# A nanobody against a Phapecoctavirus macro domain-containing protein

A phenylalanine, set in a strand with its backbone open to hydrogen bonding, marked the site on the target, a macro domain-containing protein from Phapecoctavirus. The binder was a nanobody of 124 residues. All structures and outcomes were computed, each verdict coming from a predicted structure's interface score and none from an assay.

Target sequence: MLKMKTGNLIDAAKTGEVTVIAHCCNCMCNMGAGIAPQIKYAFPYAYEADLATGAGNQKKLGSFSLGEPEDYPNPMVYNLYGQYRYGYNSKGRQLDYDALYDALAAMAMDLHNYDKGDQPAHKIGLPMIGAGHAGGNWAIIEVMIKETLVKAGHDVTIYKL

Starting nanobody: QVKLEESGGGLVQAGGSLRLSCAASERISSAAYLAWFRQAPGAEREFVAVIRLGPGDTYYADSVKGRFTISRDNAKVTVYLQMNNLKREDTAVYFCAVLGIHIISVGPEDYGYWGQGTQVTVSS

The predicted pose of the binder on its target:
């Protein structure tokens, strides 16, 4: 199921309303624009996971890294490498649709590694991923989310302010 | 940053066994890979084995398949390389390294963090 909700994703993740979050990341280990600085400060283990991948490798496109919390209710955080560069110095679209799709598909499958028998489905919270500073078309990205995360059986809530 | 420290190297007779350990300074992501590489004198670093830390999937170089086993502890802080039926050509410095994305690689250029290495010498 895919739902839209007015609200703050970071607050929802801190209270356990969502247990998994994801965001579109650049491959340069820079969490400086969009929701990324909020994720970096609220969930620093997500940034540590990003740093562990190294900056600038184009093979990161279409992949992800995963930040895992120590304590409930903090979320798992997927860094989805849907763009090579960060966009604050760019006049054009930084989002790579094929890369974001591949990363979403990989996330959808990877989440099943953390299923524990009869455990409830993961509660995924996303921003309007890839549509802000990365310059992606939300109508396209929404279809990608439906064809990856939702089709794999995950409940997804999109948070917009 | 994560720091890696290898241990367990040494001198061993051909046909013998040795167990290497790679200890991480902090827990490494379940989505990441930890690999062993080795470097003989005058040679390039050679892929040996890799494990995906969460799921536990493994992959081995052909030259060690069936003789070496990579494994991890439950805390995902330590990864092991069990080396059985050692041969003189296994003599090398063994390095552990981390690949922080979910896509496997056997190329050393894709690995972001490296240990200092531990010497394995197989005699006779």
């Amino acid at each position: 199921m895919l739902k839209m909700k007015t609200g703050n994703l970071i607050d929802a993740a801190k209270t356990g309303e969502v247990t998994v979050i994801a965001h579109c990341c650049n491959c340069m280990c820079n969490m400086g624009a969009g929701i990324a600085p909020q994720i970096k400060y609220a969930f620093p283990y997500a940034y540590e996971a990003d740093l562990a991948t190294g900056a600038g490798n184009q093979k990161k496109l279409g992949s992800f890294s995963l930040g895992e919390p120590e304590d409930y209710p903090n979320p798992m955080v997927y860094n989805l490498y849907g763009q090579y560069r960060y966009g604050y110095n760019s006049k054009g679209r930084q989002l790579d649709y094929d890369a974001l799709y591949d990363a979403l598909a990989a996330m959808a499958m990877d989440l099943h590694n953390y299923d524990k028998g009869d455990q409830p489905a993961h509660k995924i919270g996303l921003p309007m991923i890839g549509a802000g500073h990365a310059g992606g078309n939300w109508a396209i990205i929404e279809v990608m989310i439906k064809e990856t995360l939702v089709k794999a059986g995950h409940d997804v809530t999109i948070y917009k302010l | 940053q994560v720091k890696l420290e290898e241990s367990g190297g040494g001198l061993v007779q051909a046909g013998g066994s040795l167990r290497l350990s790679c200890a991480a300074s902090e827990r490494i992501s379940s989505a990441a890979y930890l690999a062993w590489f080795r470097q003989a004198p005058g040679a390039e670093r050679e892929f040996v084995a890799v494990i995906r830390l969460g799921p536990g999937d493994t992959y081995y170089a052909d030259s060690v398949k069936g003789r070496f086993t990579i494994s991890r502890d439950n805390a995902k802080v330590t990864v092991y390389l069990q080396m059985n039926n050692l041969k003189r050509e296994d003599t090398a410095v063994y390095f552990c390294a981390v690949l922080g994305i979910h896509i496997i690689s056997v190329g050393p250029e894709d690995y972001g963090y490296w240990g200092q290495g531990t010497q394995v010498t197989v005699s006779s």

Numbering ran sequentially along each chain, with no antibody scheme. In the starting model, His102 of the nanobody's CDR3 loop paired with the backbone of target Phe64, while its neighbours Ile101 and Ile103 rested on target Ser63. CDR1 lay along target Leu66 and Glu68, and Arg52 of CDR2 formed a salt bridge with target Asp110. The nanobody had an Asp110 of its own, which met target Asn57 and Lys59. Each mutant was made from the best design so far and compared with it.

1. With G54R/I101T/I103R, in CDR2 and CDR3, predicted affinity rose sharply. Nanobody Gly54 had made no steady contact, whereas Arg54 formed a salt bridge with target Asp110 and lay against target Tyr114. Thr101 kept the packing on target Thr53 and Ser63, though not on Tyr81 in this model. Arg103 still covered Ser63 and added hydrogen bonds to the target backbone at Lys59, Leu61 and Gly62, as a guanidinium group can and isoleucine cannot. Nanobody Glu109 also gained a salt bridge with Lys59. The gain could not be apportioned from this mutant alone, and all three substitutions were carried forward.

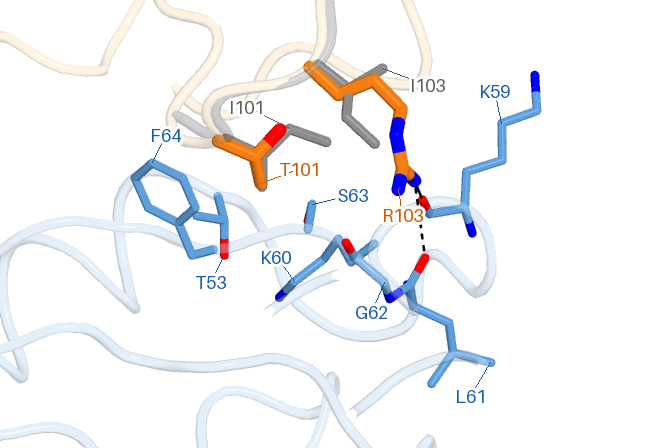
I101T/I103R near target Thr53 and Lys59 to Phe64, with old side chains in gray, new ones in orange and target residues in blue. These views use one predicted model apiece and draw its polar contacts as dashes; the text follows the consensus of the predictions, so the two can differ.

2. The modelled interface deteriorated severely with G100T/H102Y/D110Q, all in CDR3, and the mutant was dropped. No reliable pose emerged. Gly100 had only grazed the target, but His102 had been bonded to target Phe64 and nanobody Asp110 to target Lys59. Added bulk or lost charge could each have been responsible.

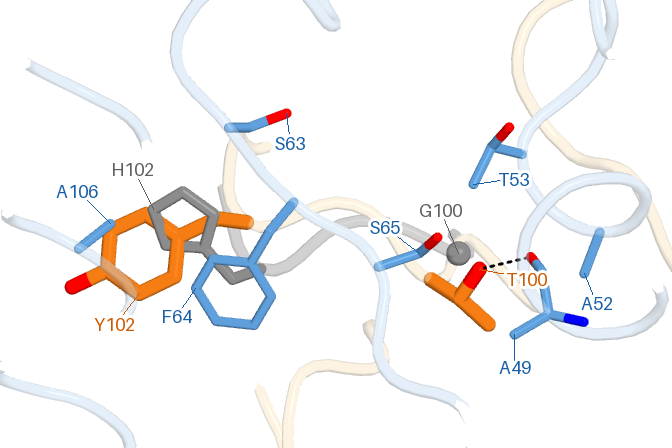
G100T/H102Y with target Ala52, Thr53, Ser63, Phe64 and Ala106.

3. H102L, in CDR3, was far inferior by the score and was not kept. Histidine had packed against target Ser63, Phe64 and Ala106, with a further hydrogen bond to the Phe64 backbone besides the main-chain pairing. With leucine, the nanobody could not be placed with confidence. Leucine lacks a polar ring and the tyrosine tried earlier is longer, so the position probably suited a compact ring able to hydrogen-bond.

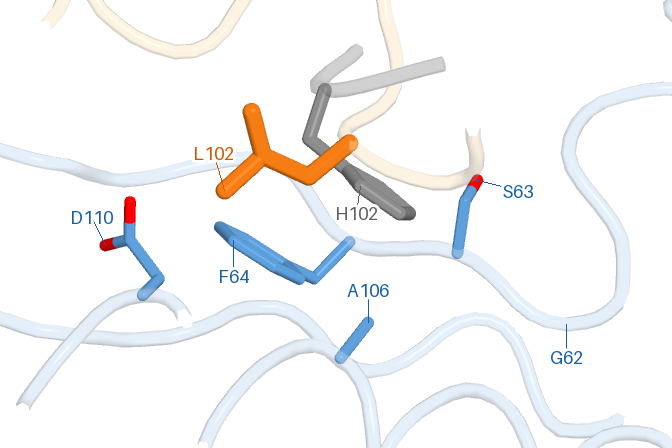
H102L with target Ser63, Phe64 and Ala106.

4. Y113R, at the end of CDR3, made the modelled interaction stronger. Tyrosine had rested on target Ala52, whereas arginine hydrogen-bonded to the backbone of Leu51 in the same helix. A long, flexible donor apparently served better here than a ring laid on a small side chain. This mutant became the best design so far.

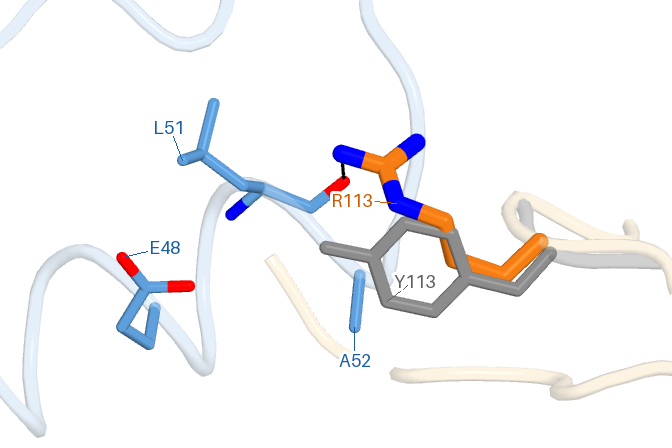
Y113R with target Glu48, Leu51 and Ala52.

5. S30K, in CDR1, was predicted to destabilize the complex greatly, and serine stayed. Ser30 had held target Glu68 through both its backbone and its hydroxyl. Lysine kept only the backbone bond and formed no salt bridge, despite its complementary charge. Nanobody Ser29 picked up a bond to Glu68, but Arg54 lost its salt bridge with target Asp110, suggesting that the long cation disturbed its neighbours.

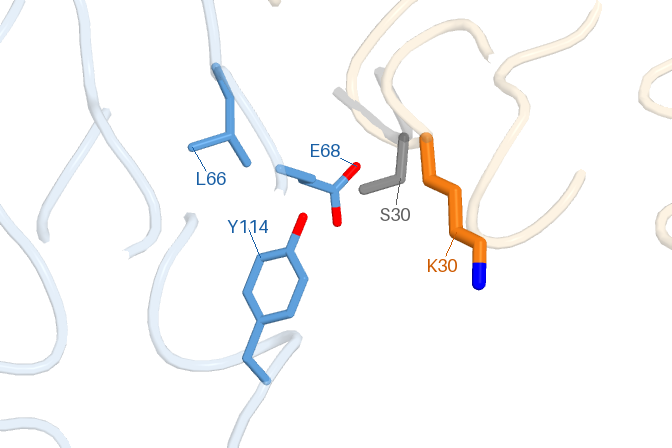
S30K with target Leu66, Glu68 and Tyr114.

6. Predicted affinity fell steeply with R54S, in CDR2, which was discarded. Serine made no lasting contact, giving up both the salt bridge with target Asp110 and the packing on target Tyr114. The bond from nanobody Arg113 to target Leu51 also disappeared. This single change supported a real contribution from Arg54, presumably through its combination of reach and charge.

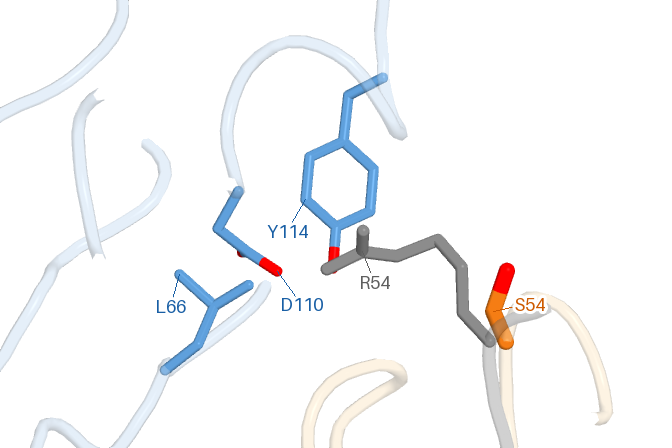
R54S with target Leu66, Asp110 and Tyr114.

7. G100F/D110L/G112D, all in CDR3, made the modelled interaction much weaker and was set aside. The model gave no dependable pose. Both glycines had lightly brushed target Ala52 and Thr53, perhaps with little room for side chains, and leucine could not replace the bonds of nanobody Asp110 to target Asn57 and Lys59. These effects could not be separated.

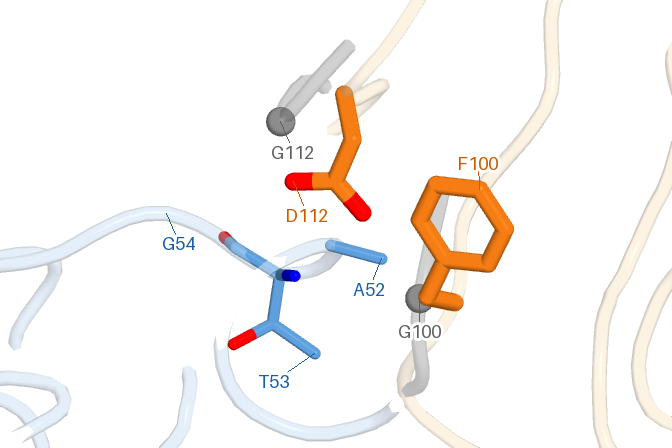
G100F/G112D with target Ala52, Thr53 and Gly54.

8. Under G100Y, in CDR3, the modelled interface deteriorated markedly, so glycine was retained. Tyrosine packed on target Ala52 and Thr53, which glycine had scarcely reached. Nanobody Arg54 even gained a bond to the backbone of target Asp110, and nanobody Glu26 no longer sat near the like charge of target Glu48. However, Thr101 came off target Ser63 and Arg113 off target Leu51. Bulk here probably displaced the loop, consistent with the earlier threonine and phenylalanine mutants.

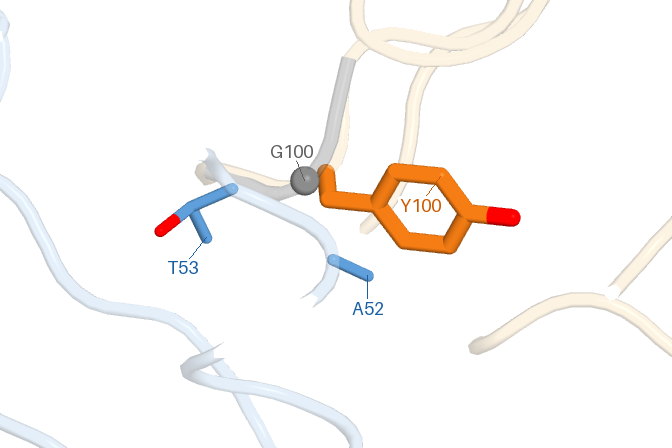
G100Y with target Ala52 and Thr53.

9. R54I/R103L/D110L, spanning CDR2 and CDR3, proved far inferior by the score and went no further. Each new side chain still packed on the target: Ile54 on Tyr114, Leu103 on Ser63, and Leu110 on Asn57 and Lys59. Yet the salt bridges and hydrogen bonds of all three positions were gone, and nanobody Ala31 lost touch with target Phe64. Hydrophobic contact seemed a poor replacement for polar pairing, though no one substitution could be blamed.

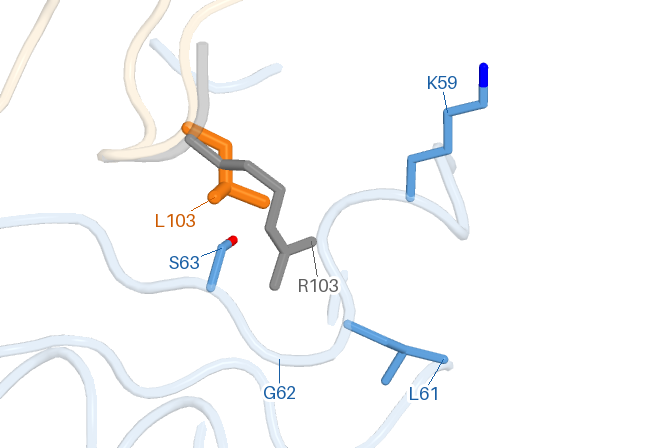
R103L with target Lys59, Leu61, Gly62 and Ser63.

10. Predicted affinity fell with R103T, in CDR3, and arginine remained. Threonine made only glancing contact with target Ser63 and none of the hydrogen bonds to the backbone of Lys59, Leu61 and Gly62. Polarity alone was apparently insufficient, since the side chain also had to reach that stretch of main chain.

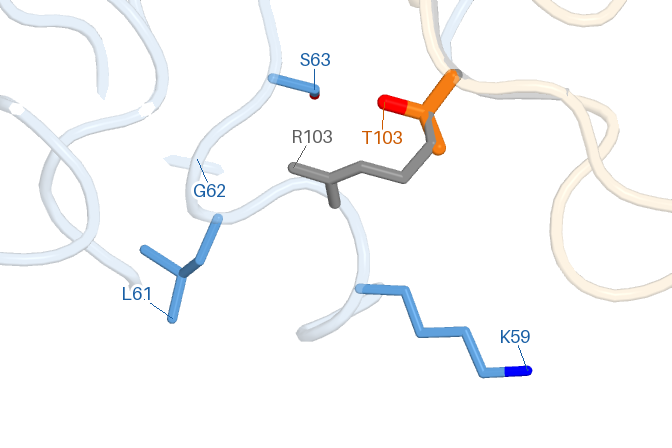
R103T with target Lys59, Leu61, Gly62 and Ser63.

11. G112Y, in CDR3, was predicted to destabilize the complex considerably and was not adopted. Where glycine had skimmed the surface, tyrosine packed along the target from Leu51 to Gly54. The adjacent nanobody Arg113, however, lost its bond to Leu51. As at position 100, extra contact came with a poorer result, possibly because the loop needed glycine's small size or flexibility.

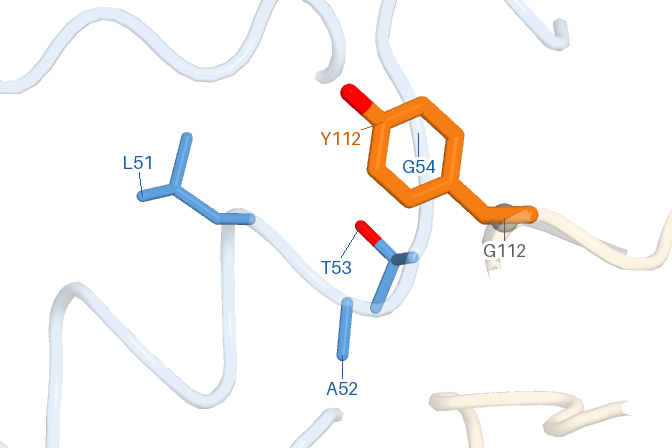
G112Y with target Leu51, Ala52, Thr53 and Gly54.

12. The modelled interaction became far weaker with S30D/R52Y/R103H, one substitution in each CDR, and none was kept. Without a trustworthy pose, only the earlier contacts offered clues. Aspartate put a negative charge where Ser30 had met target Glu68, tyrosine removed the charge that paired Arg52 with target Asp110, and histidine lacked the reach of Arg103.

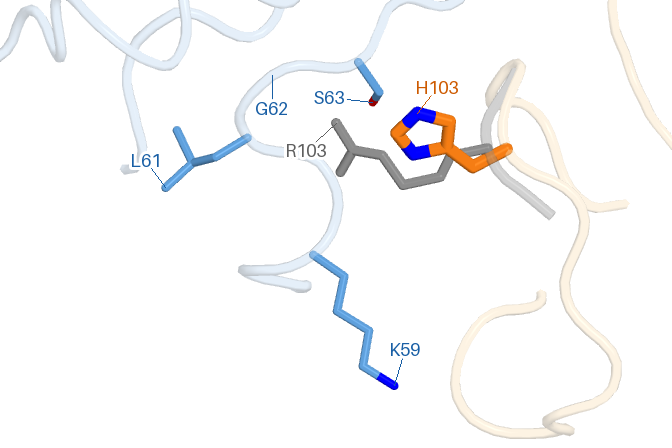
R103H with target Lys59, Leu61, Gly62 and Ser63.

13. S30D/R103I/D110K, in CDR1 and CDR3, brought a large fall in predicted affinity and was abandoned. The binding mode was left uncertain. In the previous pose, Asp30 would have faced target Glu68 and Lys110 would have faced target Lys59, both like-charge pairs. Ile103 also removed arginine's hydrogen-bond donors, but the share of each change was unknown.

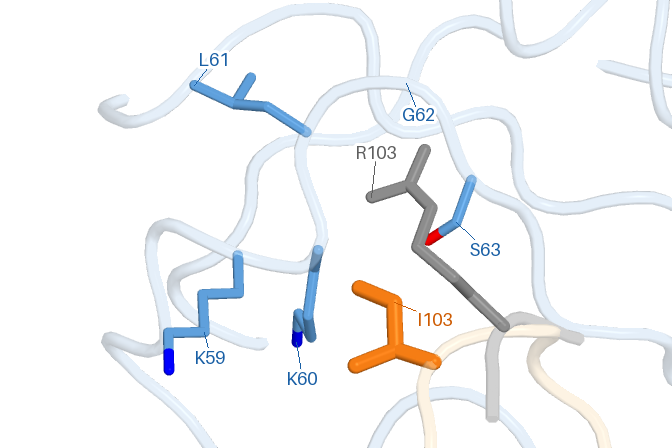
R103I with target Lys59 to Ser63.

14. With S29E/S30R/T101S, in CDR1 and CDR3, the modelled interface deteriorated badly, leaving the best design so far unchanged. No pose was convincing. Ser29 had bonded to the backbone of target Leu66, Ser30 to target Glu68, and Thr101 had packed on target Thr53, Ser63 and, by this stage, Tyr81 again. Crowding in CDR1 or the loss of threonine's methyl group might have contributed.

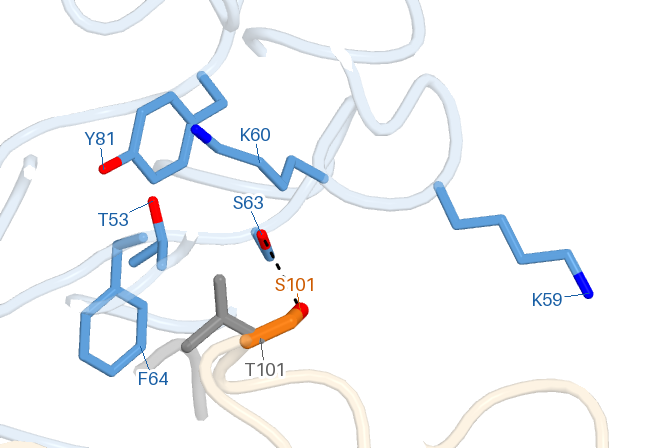
T101S with target Thr53, Ser63, Phe64 and Tyr81.

15. S30R alone, in CDR1, was inferior by the score and was not carried forward. Arginine kept the backbone bond to target Glu68, formed salt bridges with target Glu68 and Asp110, hydrogen-bonded to Tyr78, and packed on Leu66 and Tyr114. As with lysine, however, nanobody Arg54 lost its salt bridge with target Asp110. A cation at position 30 may have competed with Arg54 for this acidic patch, a cost that the new contacts seemingly did not repay.

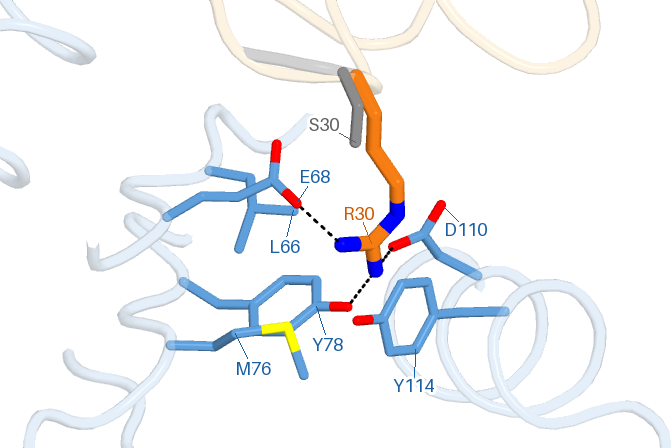
S30R with target Leu66, Glu68, Tyr78, Asp110 and Tyr114.

16. S29V/R103H/G112W, in CDR1 and CDR3, was predicted to destabilize the complex severely and was rejected. The nanobody had no well-defined placement. Valine lacked the hydroxyl of Ser29, histidine shortened position 103, and tryptophan added bulk beside target Ala52. The latter two echoed earlier losses, although the cause was not isolated.

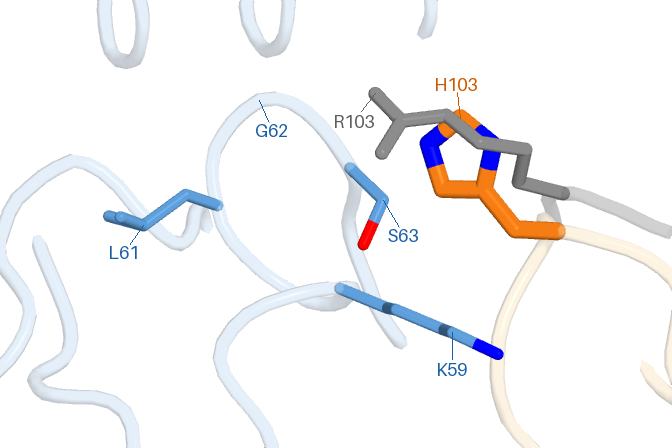
R103H with target Lys59, Leu61, Gly62 and Ser63.

The best design overall was mutant 4, carrying G54R/I101T/I103R/Y113R. Its interface was modelled with confidence, and its predicted affinity was far above that of the starting nanobody.

Final nanobody: QVKLEESGGGLVQAGGSLRLSCAASERISSAAYLAWFRQAPGAEREFVAVIRLRPGDTYYADSVKGRFTISRDNAKVTVYLQMNNLKREDTAVYFCAVLGTHRISVGPEDYGRWGQGTQVTVSS

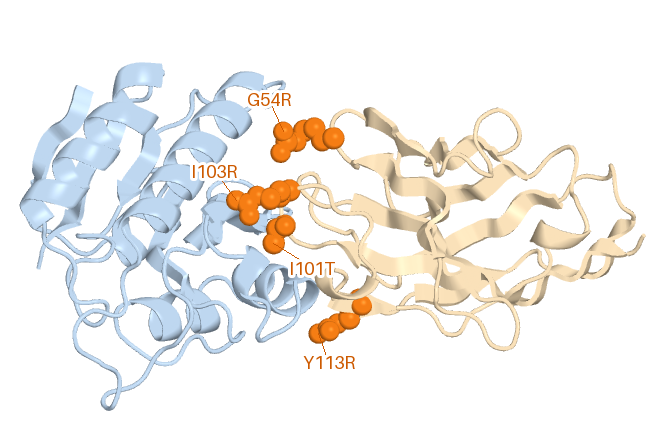
The whole final complex, with the target in pale blue, the nanobody in pale orange and the side chains that differed from the start as orange spheres.

For this target, the predictions favored polar side chains that reached exposed backbone or an opposite charge. Single substitutions supported histidine at nanobody position 102 against target Phe64, arginine at 103 along the backbone of target Lys59, Leu61 and Gly62, arginine at 54 beside target Asp110 and Tyr114, and arginine at 113 by target Leu51. They also supported a small serine at 30 for target Glu68. Nanobody Ser29, Arg52, Thr101 and Asp110 made plausible contacts but were never changed alone, so their importance was less certain.

The predictions disfavored bulk in place of nanobody Gly100 or Gly112, long cations at position 30, and short or hydrophobic replacements for the interface arginines. Like charges facing target Glu68 or Lys59 were suspect, though tested only in combinations. Added contacts were a poor guide when they came at the expense of an existing salt bridge or backbone hydrogen bond.